Designing an antibody Fv against CheW from Sphingorhabdus soli

The surface this antibody covers on the chemotaxis protein CheW consists mostly of beta strands, with a few loop residues and a touch of helix. It presents leucines, valines and other hydrophobic side chains alongside arginines, lysines and aspartates. The structures here are all modeled, so read every effect on binding as a prediction rather than a measurement.

Target sequence: MERLYLIAQLAGTRVALRSSDVDSVVIVRNVTPVPQTQPHLVGLFALRSRVMTLIDARVVVGADTAAHGADGDKAIVVKVGGHAYGIIADAVEDACFLDGEELPIRGKLSPGWRAIAEAMIEHAGETVLVVNPERLVNPPLAHAA

Starting Fv: VH: QVQLVQSGGGVVQPGRSLKLSCLASGYSITEYDMNWVKQRPGRGLEWIGRIDADDGSTHYNQDFKDRFTISRDKSKNTLYLQMNSLRPEDTAVYYCARSNFLGLLDWGQGTLVTVSS VL: DIQMTQSPSTLSASVGDRVTITCKASENDFNLLSWYQQKPGKAPKLLIYGASTLHTGVPSRFSGSGSGTDFTLTISSLQPDDFATYYCGQSLDGLFTFGQGTKVEVK

A model of the two together, with the target as the first chain:
């Protein structure tokens, strides 16, 4: 049986997220700014009874140096360590079953992308990165180097 | 094989309470969000709310959150709907369903609740 | 909340007909749209998710299309088993809302 993936664009790049890692997709509104202690944090977003920390994937992968406002953007909600996070996405494209296997990453990736990508998988005749949401939230040394 | 087997319905008087059950098999109710959906006779579908797979937090349609409470017992793999202060307009078939963010994947057979004097 | 409007409310058709049901969202739902089939006395059953992806076991005569706010369910050649009520639904913002339903009945 195929695994279900969410296909999205993060920082201009098409990626796949495993559906089991995705809690929901939301429209961001009324972001509460936080003091800048980590450059990839946009602020807080409250939706009904849930508060989540917003992450700017562009900063995580090194495509931008600081997060900025996100009102009107879409975010992919993930839960990491019992806490909800919203990953700002350029686009949410498709949810589909992919019948290929996840393969080890081959080829060159920028340090930012290497920090968050876990695998590759074929979608619609092209190879896309499978991204680990935990690494987006807690990027492993991507900004220390 | 995923199955959702519902129980706990019946005829009750206005102002009374009722607790519906939904027994899941073929998976753990901590793997998928669990939902309740209402359908009045001859009417469409109305989402009541859900309990999240991972942390058990609940989220409700505003129309129901005052009188209805969703809970689960992980050890019994069972979802519950507590309905209080029942009114005649609560007469409906109630479905449980498991979901992810894309949709309501599998549904129970439905439980009829009739609220009448 | 996104409002979902289906049309038509009722549709009379014969076996073999091409059937088209439309669903309009009040806002862009980012293709988080699903279609459900319900027969009398039975629970709804998921047909399509992500606007166009067939759920496992759904016959290929069913298809979904559209994006943004305008979506269509098509049955390419109606079979006797397809007389039922069809609902669209959406899940943006972690909420489920449904269209009012389209009853497909024998002509």
């Amino acid at each position: 049986m195929e695994r279900l993936y969410l296909i999205a664009q993060l920082a201009g790049t098409r990626v796949a997220l495993r559906s089991s890692d995705v809690d929901s997709v939301v429209i961001v509104r009324n972001v509460t700014p936080v003091p800048q202690t980590q450059p990839h944090l946009v602020g807080l977003f409250a939706l009904r009874s849930r508060v989540m920390t917003l992450i700017d994937a562009r900063v995580v992968v090194g495509a931008d140096t600081a997060a900025h406002g996100a009102d009107g953007d879409k975010a992919i909600v993930v839960k990491v360590g019992g806490h909800a996070y919203g990953i700002i996405a350029d686009a949410v494209e498709d949810a589909c079953f992919l019948d290929g296997e996840e393969l080890p990453i081959r080829g060159k990736l920028s340090p930012g992308w290497r920090a968050i990508a876990e695998a590759m998988i074929e979608h619609a005749g092209e190879t896309v990165l499978v991204v680990n949401p935990e690494r987006l939230v807690n990027p492993p040394l991507a900004h220390a180097a | 094989q995923v199955q959702l087997v519902q129980s706990g319905g019946g005829v009750v008087q206005p102002g009374r309470s009722l607790k519906l059950s939904c027994l899941a098999s073929g998976y753990s109710i901590t793997e998928y969000d669990m939902n309740w959906v209402k359908q009045r006779p001859g009417r469409g579908l109305e989402w009541i709310g859900r309990i999240d797979a991972d942390d058990g937090s609940t989220h409700y349609n505003q129309d129901f959150k005052d009188r209805f409470t969703i809970s689960r017992d992980k050890s019994k793999n069972t979802l519950y709907l507590q309905m209080n202060s029942l009114r005649p307009e609560d007469t409906a078939v109630y479905y449980c369903a498991r979901s992810n963010f894309l949709g309501l994947l599998d549904w129970g057979q439905g439980t009829l609740v009739t609220v009448s004097s | 909340d996104i409002q979902m409007t289906q049309s038509p409310s009722t549709l009379s058709a014969s076996v073999g007909d091409r059937v088209t049901i439309t669903c309009k969202a009040s806002e862009n739902d980012f293709n988080l749209l699903s279609w459900y089939q319900q027969k009398p006395g039975k629970a709804p059953k998921l047909l399509i998710y992500g606007a166009s992806t067939l759920h496992t076991g759904v016959p290929s005569r069913f298809s979904g299309s559209g994006s943004g706010t305008d979506f269509t369910l098509t049955i390419s050649s109606l079979q006797p088993d397809d007389f039922a009520t069809y609902y669209c639904g959406q899940s943006l913002d972690g909420l489920f809302t449904f269209g009012q339903g389209t009853k497909v009945e024998v002509k």

Numbering runs sequentially along each chain rather than following an antibody scheme. Antibody residues are marked HC (heavy chain) or LC (light chain), and unmarked residues belong to CheW. Each variant is built on, and compared with, the best design so far, the incumbent.

The first variant, LC D93Y in CDR-L3, underperforms in silico. The original aspartate pairs backbone to backbone with V25, hydrogen bonds to the I27 backbone, rests against L47 and forms a salt bridge with R29. Tyrosine cannot make that salt bridge, but the variant has no reliable modeled pose, so the cause is uncertain. The starting design stays.

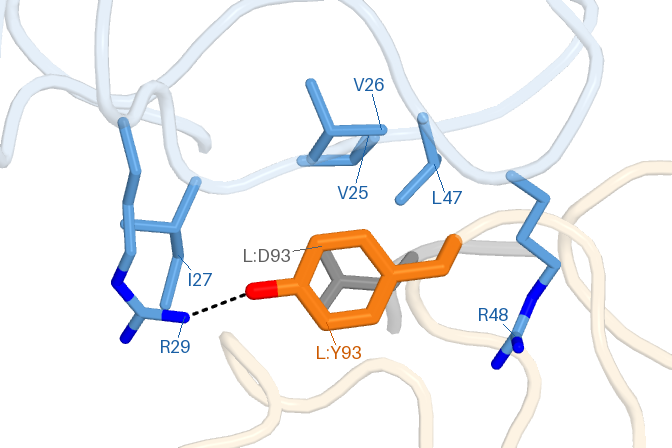
LC D93Y near CheW V25, I27, R29 and L47, with the old side chain in gray, the new one in orange and target residues in blue. Throughout, dashed lines are the polar contacts of just the one model drawn; the text goes by what most predictions agree on, which may be fewer bonds.

HC S57R in CDR-H2, together with LC L32Y in CDR-L1, also comes out behind in the prediction. HC S57 grazes K79, and LC L32 lies against V25. An arginine could repel that lysine, and a tyrosine could crowd the valine. With no trustworthy pose, neither idea can be checked, and both substitutions are dropped.

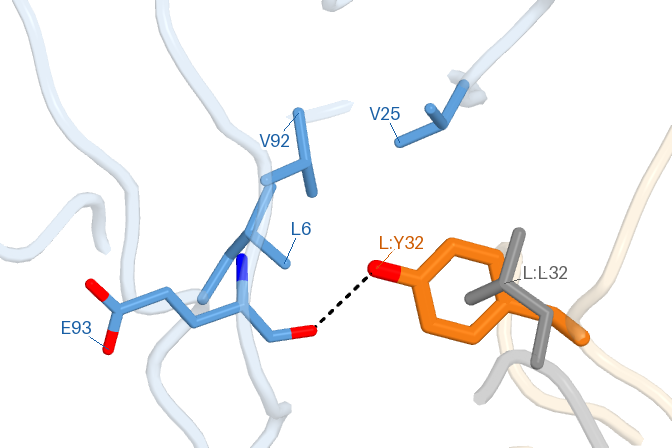
LC L32Y with CheW L6, V25, V92 and E93.

LC T53H in CDR-L2 is predicted to boost binding. Threonine hydrogen bonds to the backbone of A95. Histidine keeps that bond, adds one to D94 and leans on C96. Its longer, polar ring seems to reach more of this strand, and the variant becomes the incumbent.

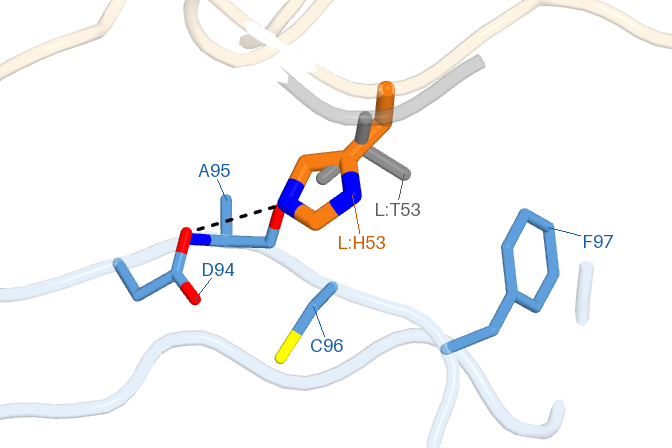
LC T53H beside CheW D94, A95, C96 and F97.

With HC S28D in CDR-H1, predicted affinity is essentially unchanged. Neither side chain makes a lasting contact with CheW. Elsewhere, HC D54 loses its salt bridge to K79 and LC F30 leaves I27, apparently at little cost. The substitution is not kept.

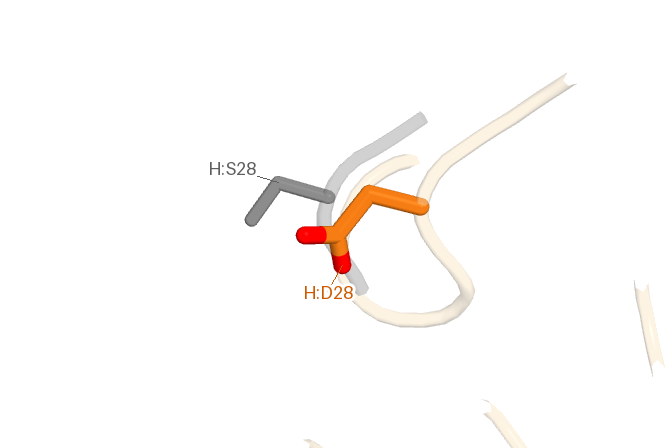
HC S28D, with no CheW residue close enough to be drawn.

HC D52E in CDR-H2 comes out level in the prediction. Both acids pair with K79 and sit near the like-charged D23. The longer glutamate also reaches CheW R50, while HC S57 loses a hydrogen bond to K79. Gain and loss may cancel, and the aspartate stays.

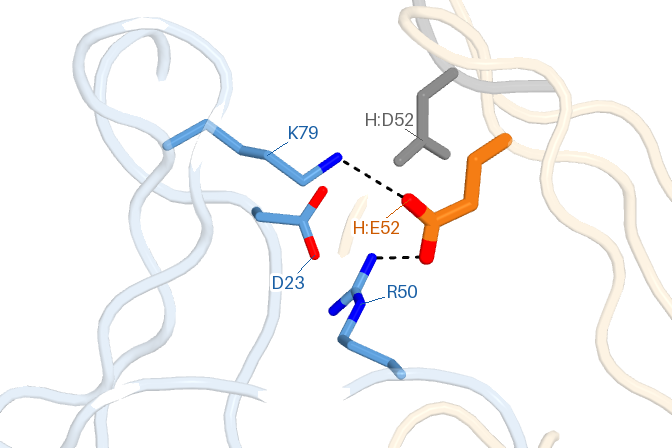
HC D52E among CheW D23, R50 and K79.

Next comes LC D93Y again, now alongside LC H53, and it outperforms the incumbent in silico. Tyrosine preserves the backbone pairing with V25 and the contact with L47. It gives up the hydrogen bond to I27 but lays its ring against V26 and I27, which suits these greasy neighbors. In this incumbent the aspartate no longer bridges to R29, so replacing it may cost less than before. That is only an inference, but the same substitution evidently can fare differently in different backgrounds. It is carried forward.

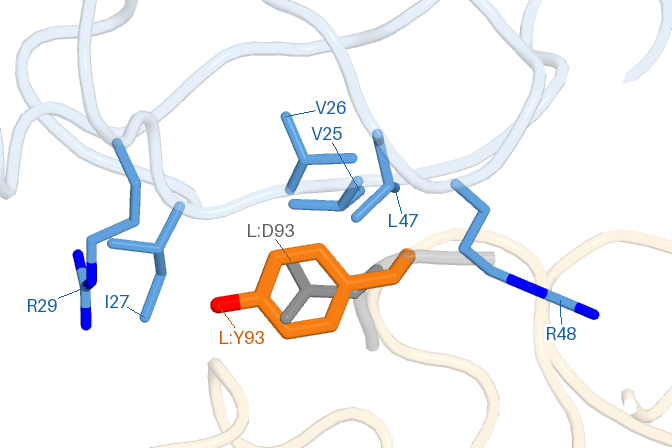
LC D93Y with CheW V25, V26, I27, R29 and L47.

Predicted affinity rises with HC D33I in CDR-H1 plus HC L102V in CDR-H3. HC D33 has no stable contact in the incumbent, and the isoleucine only brushes D23. The smaller HC V102 holds on to L4 but lets go of A95. Meanwhile HC F101 gains L4, LC H53 settles against D94, and LC Y93 adds a backbone hydrogen bond with CheW R50. Removing an acid near D23 may help, as may making room around L4, but the effects cannot be separated. Both substitutions are kept.

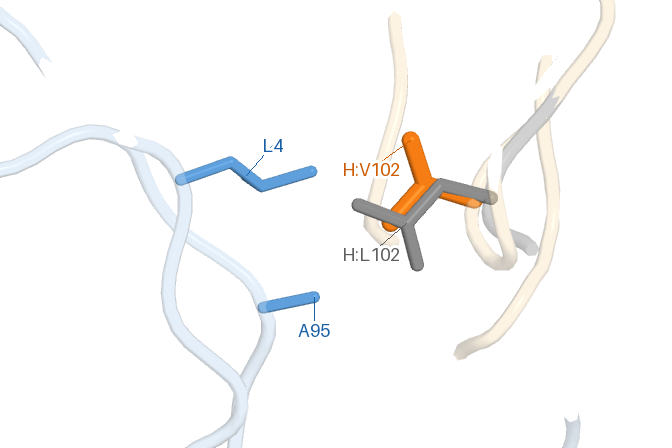
HC L102V next to CheW L4 and A95.

Pairing HC F101Q in CDR-H3 with LC F30K in CDR-L1 is predicted to diminish binding sharply. HC F101 nestles among L4, L6, S19, V22 and A95, while LC F30 covers V25, I27, K74 and V92. The variant yields no dependable pose. It plausibly suffers from putting polar groups on two largely hydrophobic patches, including a positive charge near K74. Neither substitution is retained.

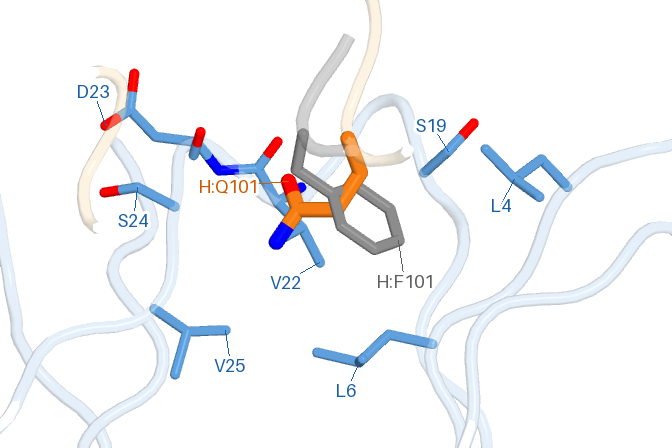
HC F101Q superimposed on the incumbent's pose, with CheW L4, L6, S19, V22 and V25.

HC F101W with the framework substitution LC Y49R lands far behind in the prediction. Tryptophan still touches L6, V22 and A95 and picks up V25, but loses L4 and S19. Arginine trades the tyrosine's packing against F97 for a hydrogen bond to the A95 backbone. LC H53 loses its own bond to that backbone, and HC V102 comes off L4. Poorer coverage of L4 and F97 is a likely explanation, though either substitution could be responsible. The incumbent stands.

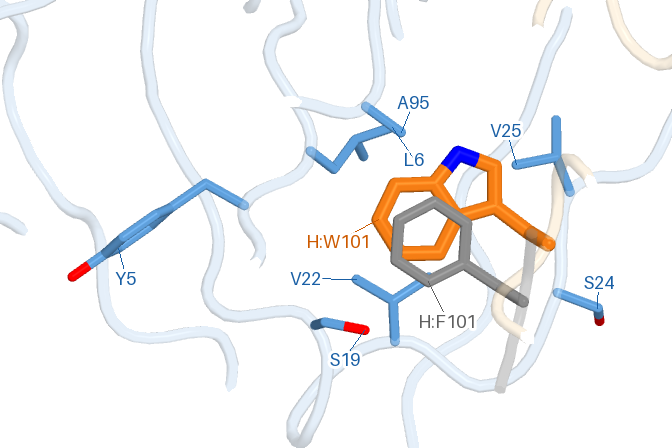
HC F101W near CheW L6, S19, V22, V25 and A95.

In CDR-H2, HC D55S plus HC H59N leaves predicted binding about where it was. Serine gives up a salt bridge with K79 and just skims G82. Asparagine gives up the histidine's hydrogen bond and packing with CheW R50, retaining only a light touch there and on S49. HC S57 also loses its bond to K79. These polar contacts seem to contribute little, perhaps because water competes for them. The pair is not adopted.

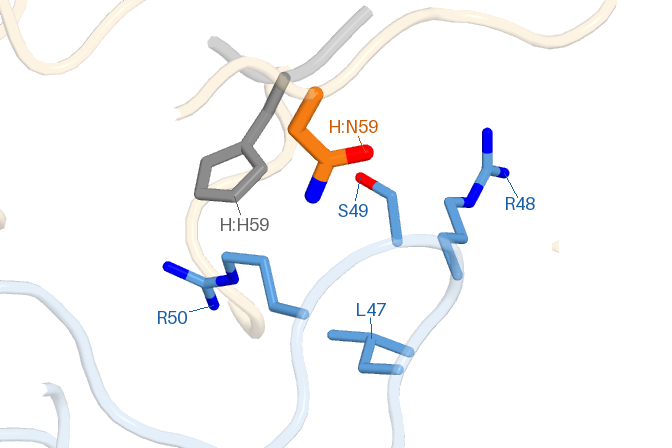
HC H59N beside CheW L47, R48, S49 and R50.

Predicted affinity falls steeply with HC F101L and LC Y93V. Leucine reaches L6, S19 and V22, but not L4 or A95. Valine touches V26, L47 and CheW R50, yet loses I27, and its backbone bonds to S24 instead of V25. The salt bridge from LC E27 to R29 and the contact of LC L92 with V25 also disappear. Being hydrophobic may not be enough if the smaller side chains leave space unfilled. Both aromatics stay.

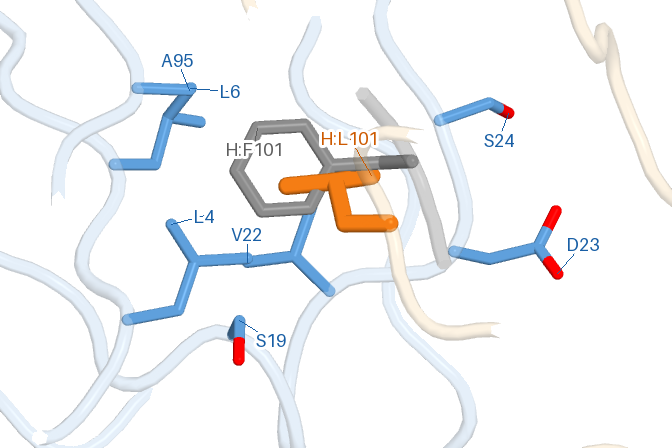
HC F101L with CheW L4, L6, S19, V22 and A95.

LC F30L combined with LC L95E in CDR-L3 comes out ahead in the prediction. LC L30 keeps I27 and K74 while releasing V25 and V92. LC E95 replaces a leucine's packing against R48 with a salt bridge, and LC Y49 regains L4. Matching the arginine's charge is an attractive explanation, but neither substitution is tested alone. Both join the incumbent.

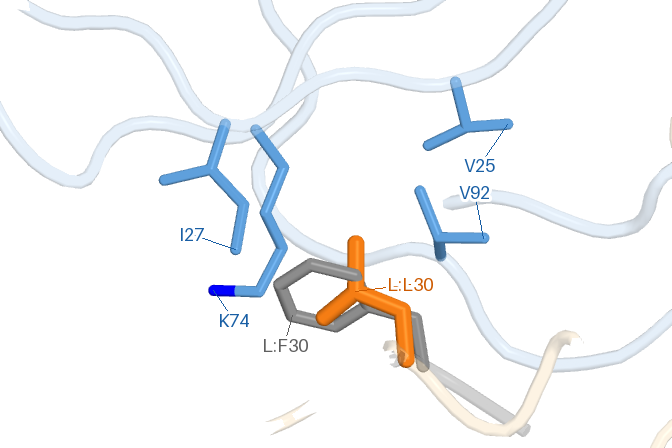
LC F30L near CheW V25, I27, K74 and V92.

LC Y49W plus LC L92W in CDR-L3 underperforms by a wide margin in silico. LC W49 keeps L4 and F97 and adds A95. LC W92 keeps I27 but moves from V25 to V26, while LC L30 moves from I27 to V25. The contacts alone do not account for so large a drop, though the bulky rings may disturb the fit. Both are discarded.

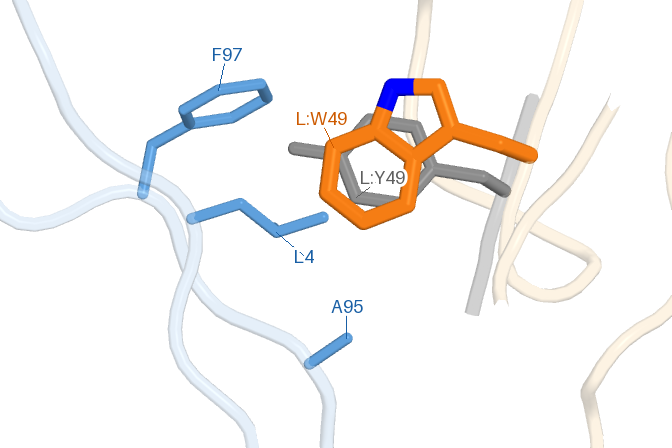
LC Y49W against CheW L4, A95 and F97.

LC N31I in CDR-L1 is predicted to diminish binding greatly. Asparagine has no persistent contact, whereas isoleucine pairs with the V25 backbone and presses against V25, V26, I27 and K74. However, the whole pose shifts. LC D29 now engages I27, R29 and L47, and HC R50 loses its salt bridge to D23. The new contacts apparently come at the expense of a better overall arrangement, so the asparagine stays.

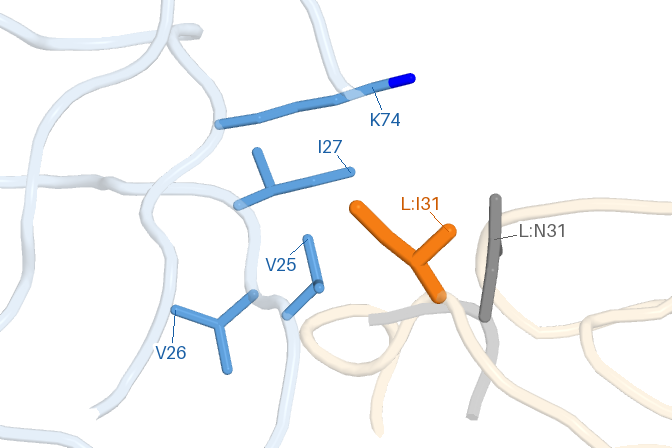
LC N31I with CheW V25, V26, I27 and K74, the incumbent superimposed on the variant's pose.

The best design overall carries HC D33I and L102V with LC F30L, T53H, D93Y and L95E. It far outperforms the starting Fv in silico, and its interface is modeled with confidence.

Final Fv: VH: QVQLVQSGGGVVQPGRSLKLSCLASGYSITEYIMNWVKQRPGRGLEWIGRIDADDGSTHYNQDFKDRFTISRDKSKNTLYLQMNSLRPEDTAVYYCARSNFVGLLDWGQGTLVTVSS VL: DIQMTQSPSTLSASVGDRVTITCKASENDLNLLSWYQQKPGKAPKLLIYGASHLHTGVPSRFSGSGSGTDFTLTISSLQPDDFATYYCGQSLYGEFTFGQGTKVEVK

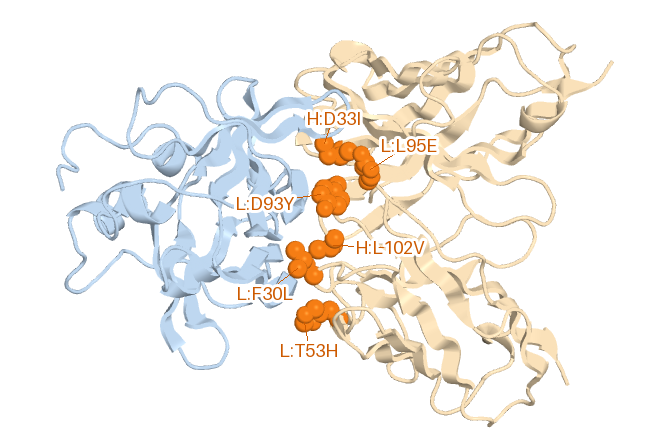
The final complex, with CheW in pale blue, the Fv in pale orange and side chains that differ from the start as orange spheres.

For this face of CheW, the predictions favor closely fitted hydrophobic side chains. That means phenylalanine at HC 101 against L6, S19, V22 and A95, valine at HC 102 on L4, and tyrosine at LC 49 over L4 and F97. The strand from V25 to I27 suits leucines at LC 30, 32 and 92 and, in this background, tyrosine at LC 93 with its backbone paired to V25. Among polar positions, histidine at LC 53 beside D94 has the clearest support. Glutamate at LC 95 facing R48 and isoleucine at HC 33 near D23 each belong to a favored pair, while the CDR-H2 contacts with CheW K79 and R50 look tolerant of change.

The predictions argue against polar or charged residues on the hydrophobic patches, tryptophans at these packing sites, and shrinking HC F101 and LC Y93, although that evidence comes from paired substitutions. They also disfavor isoleucine at LC 31, where extra contacts come with a shifted pose.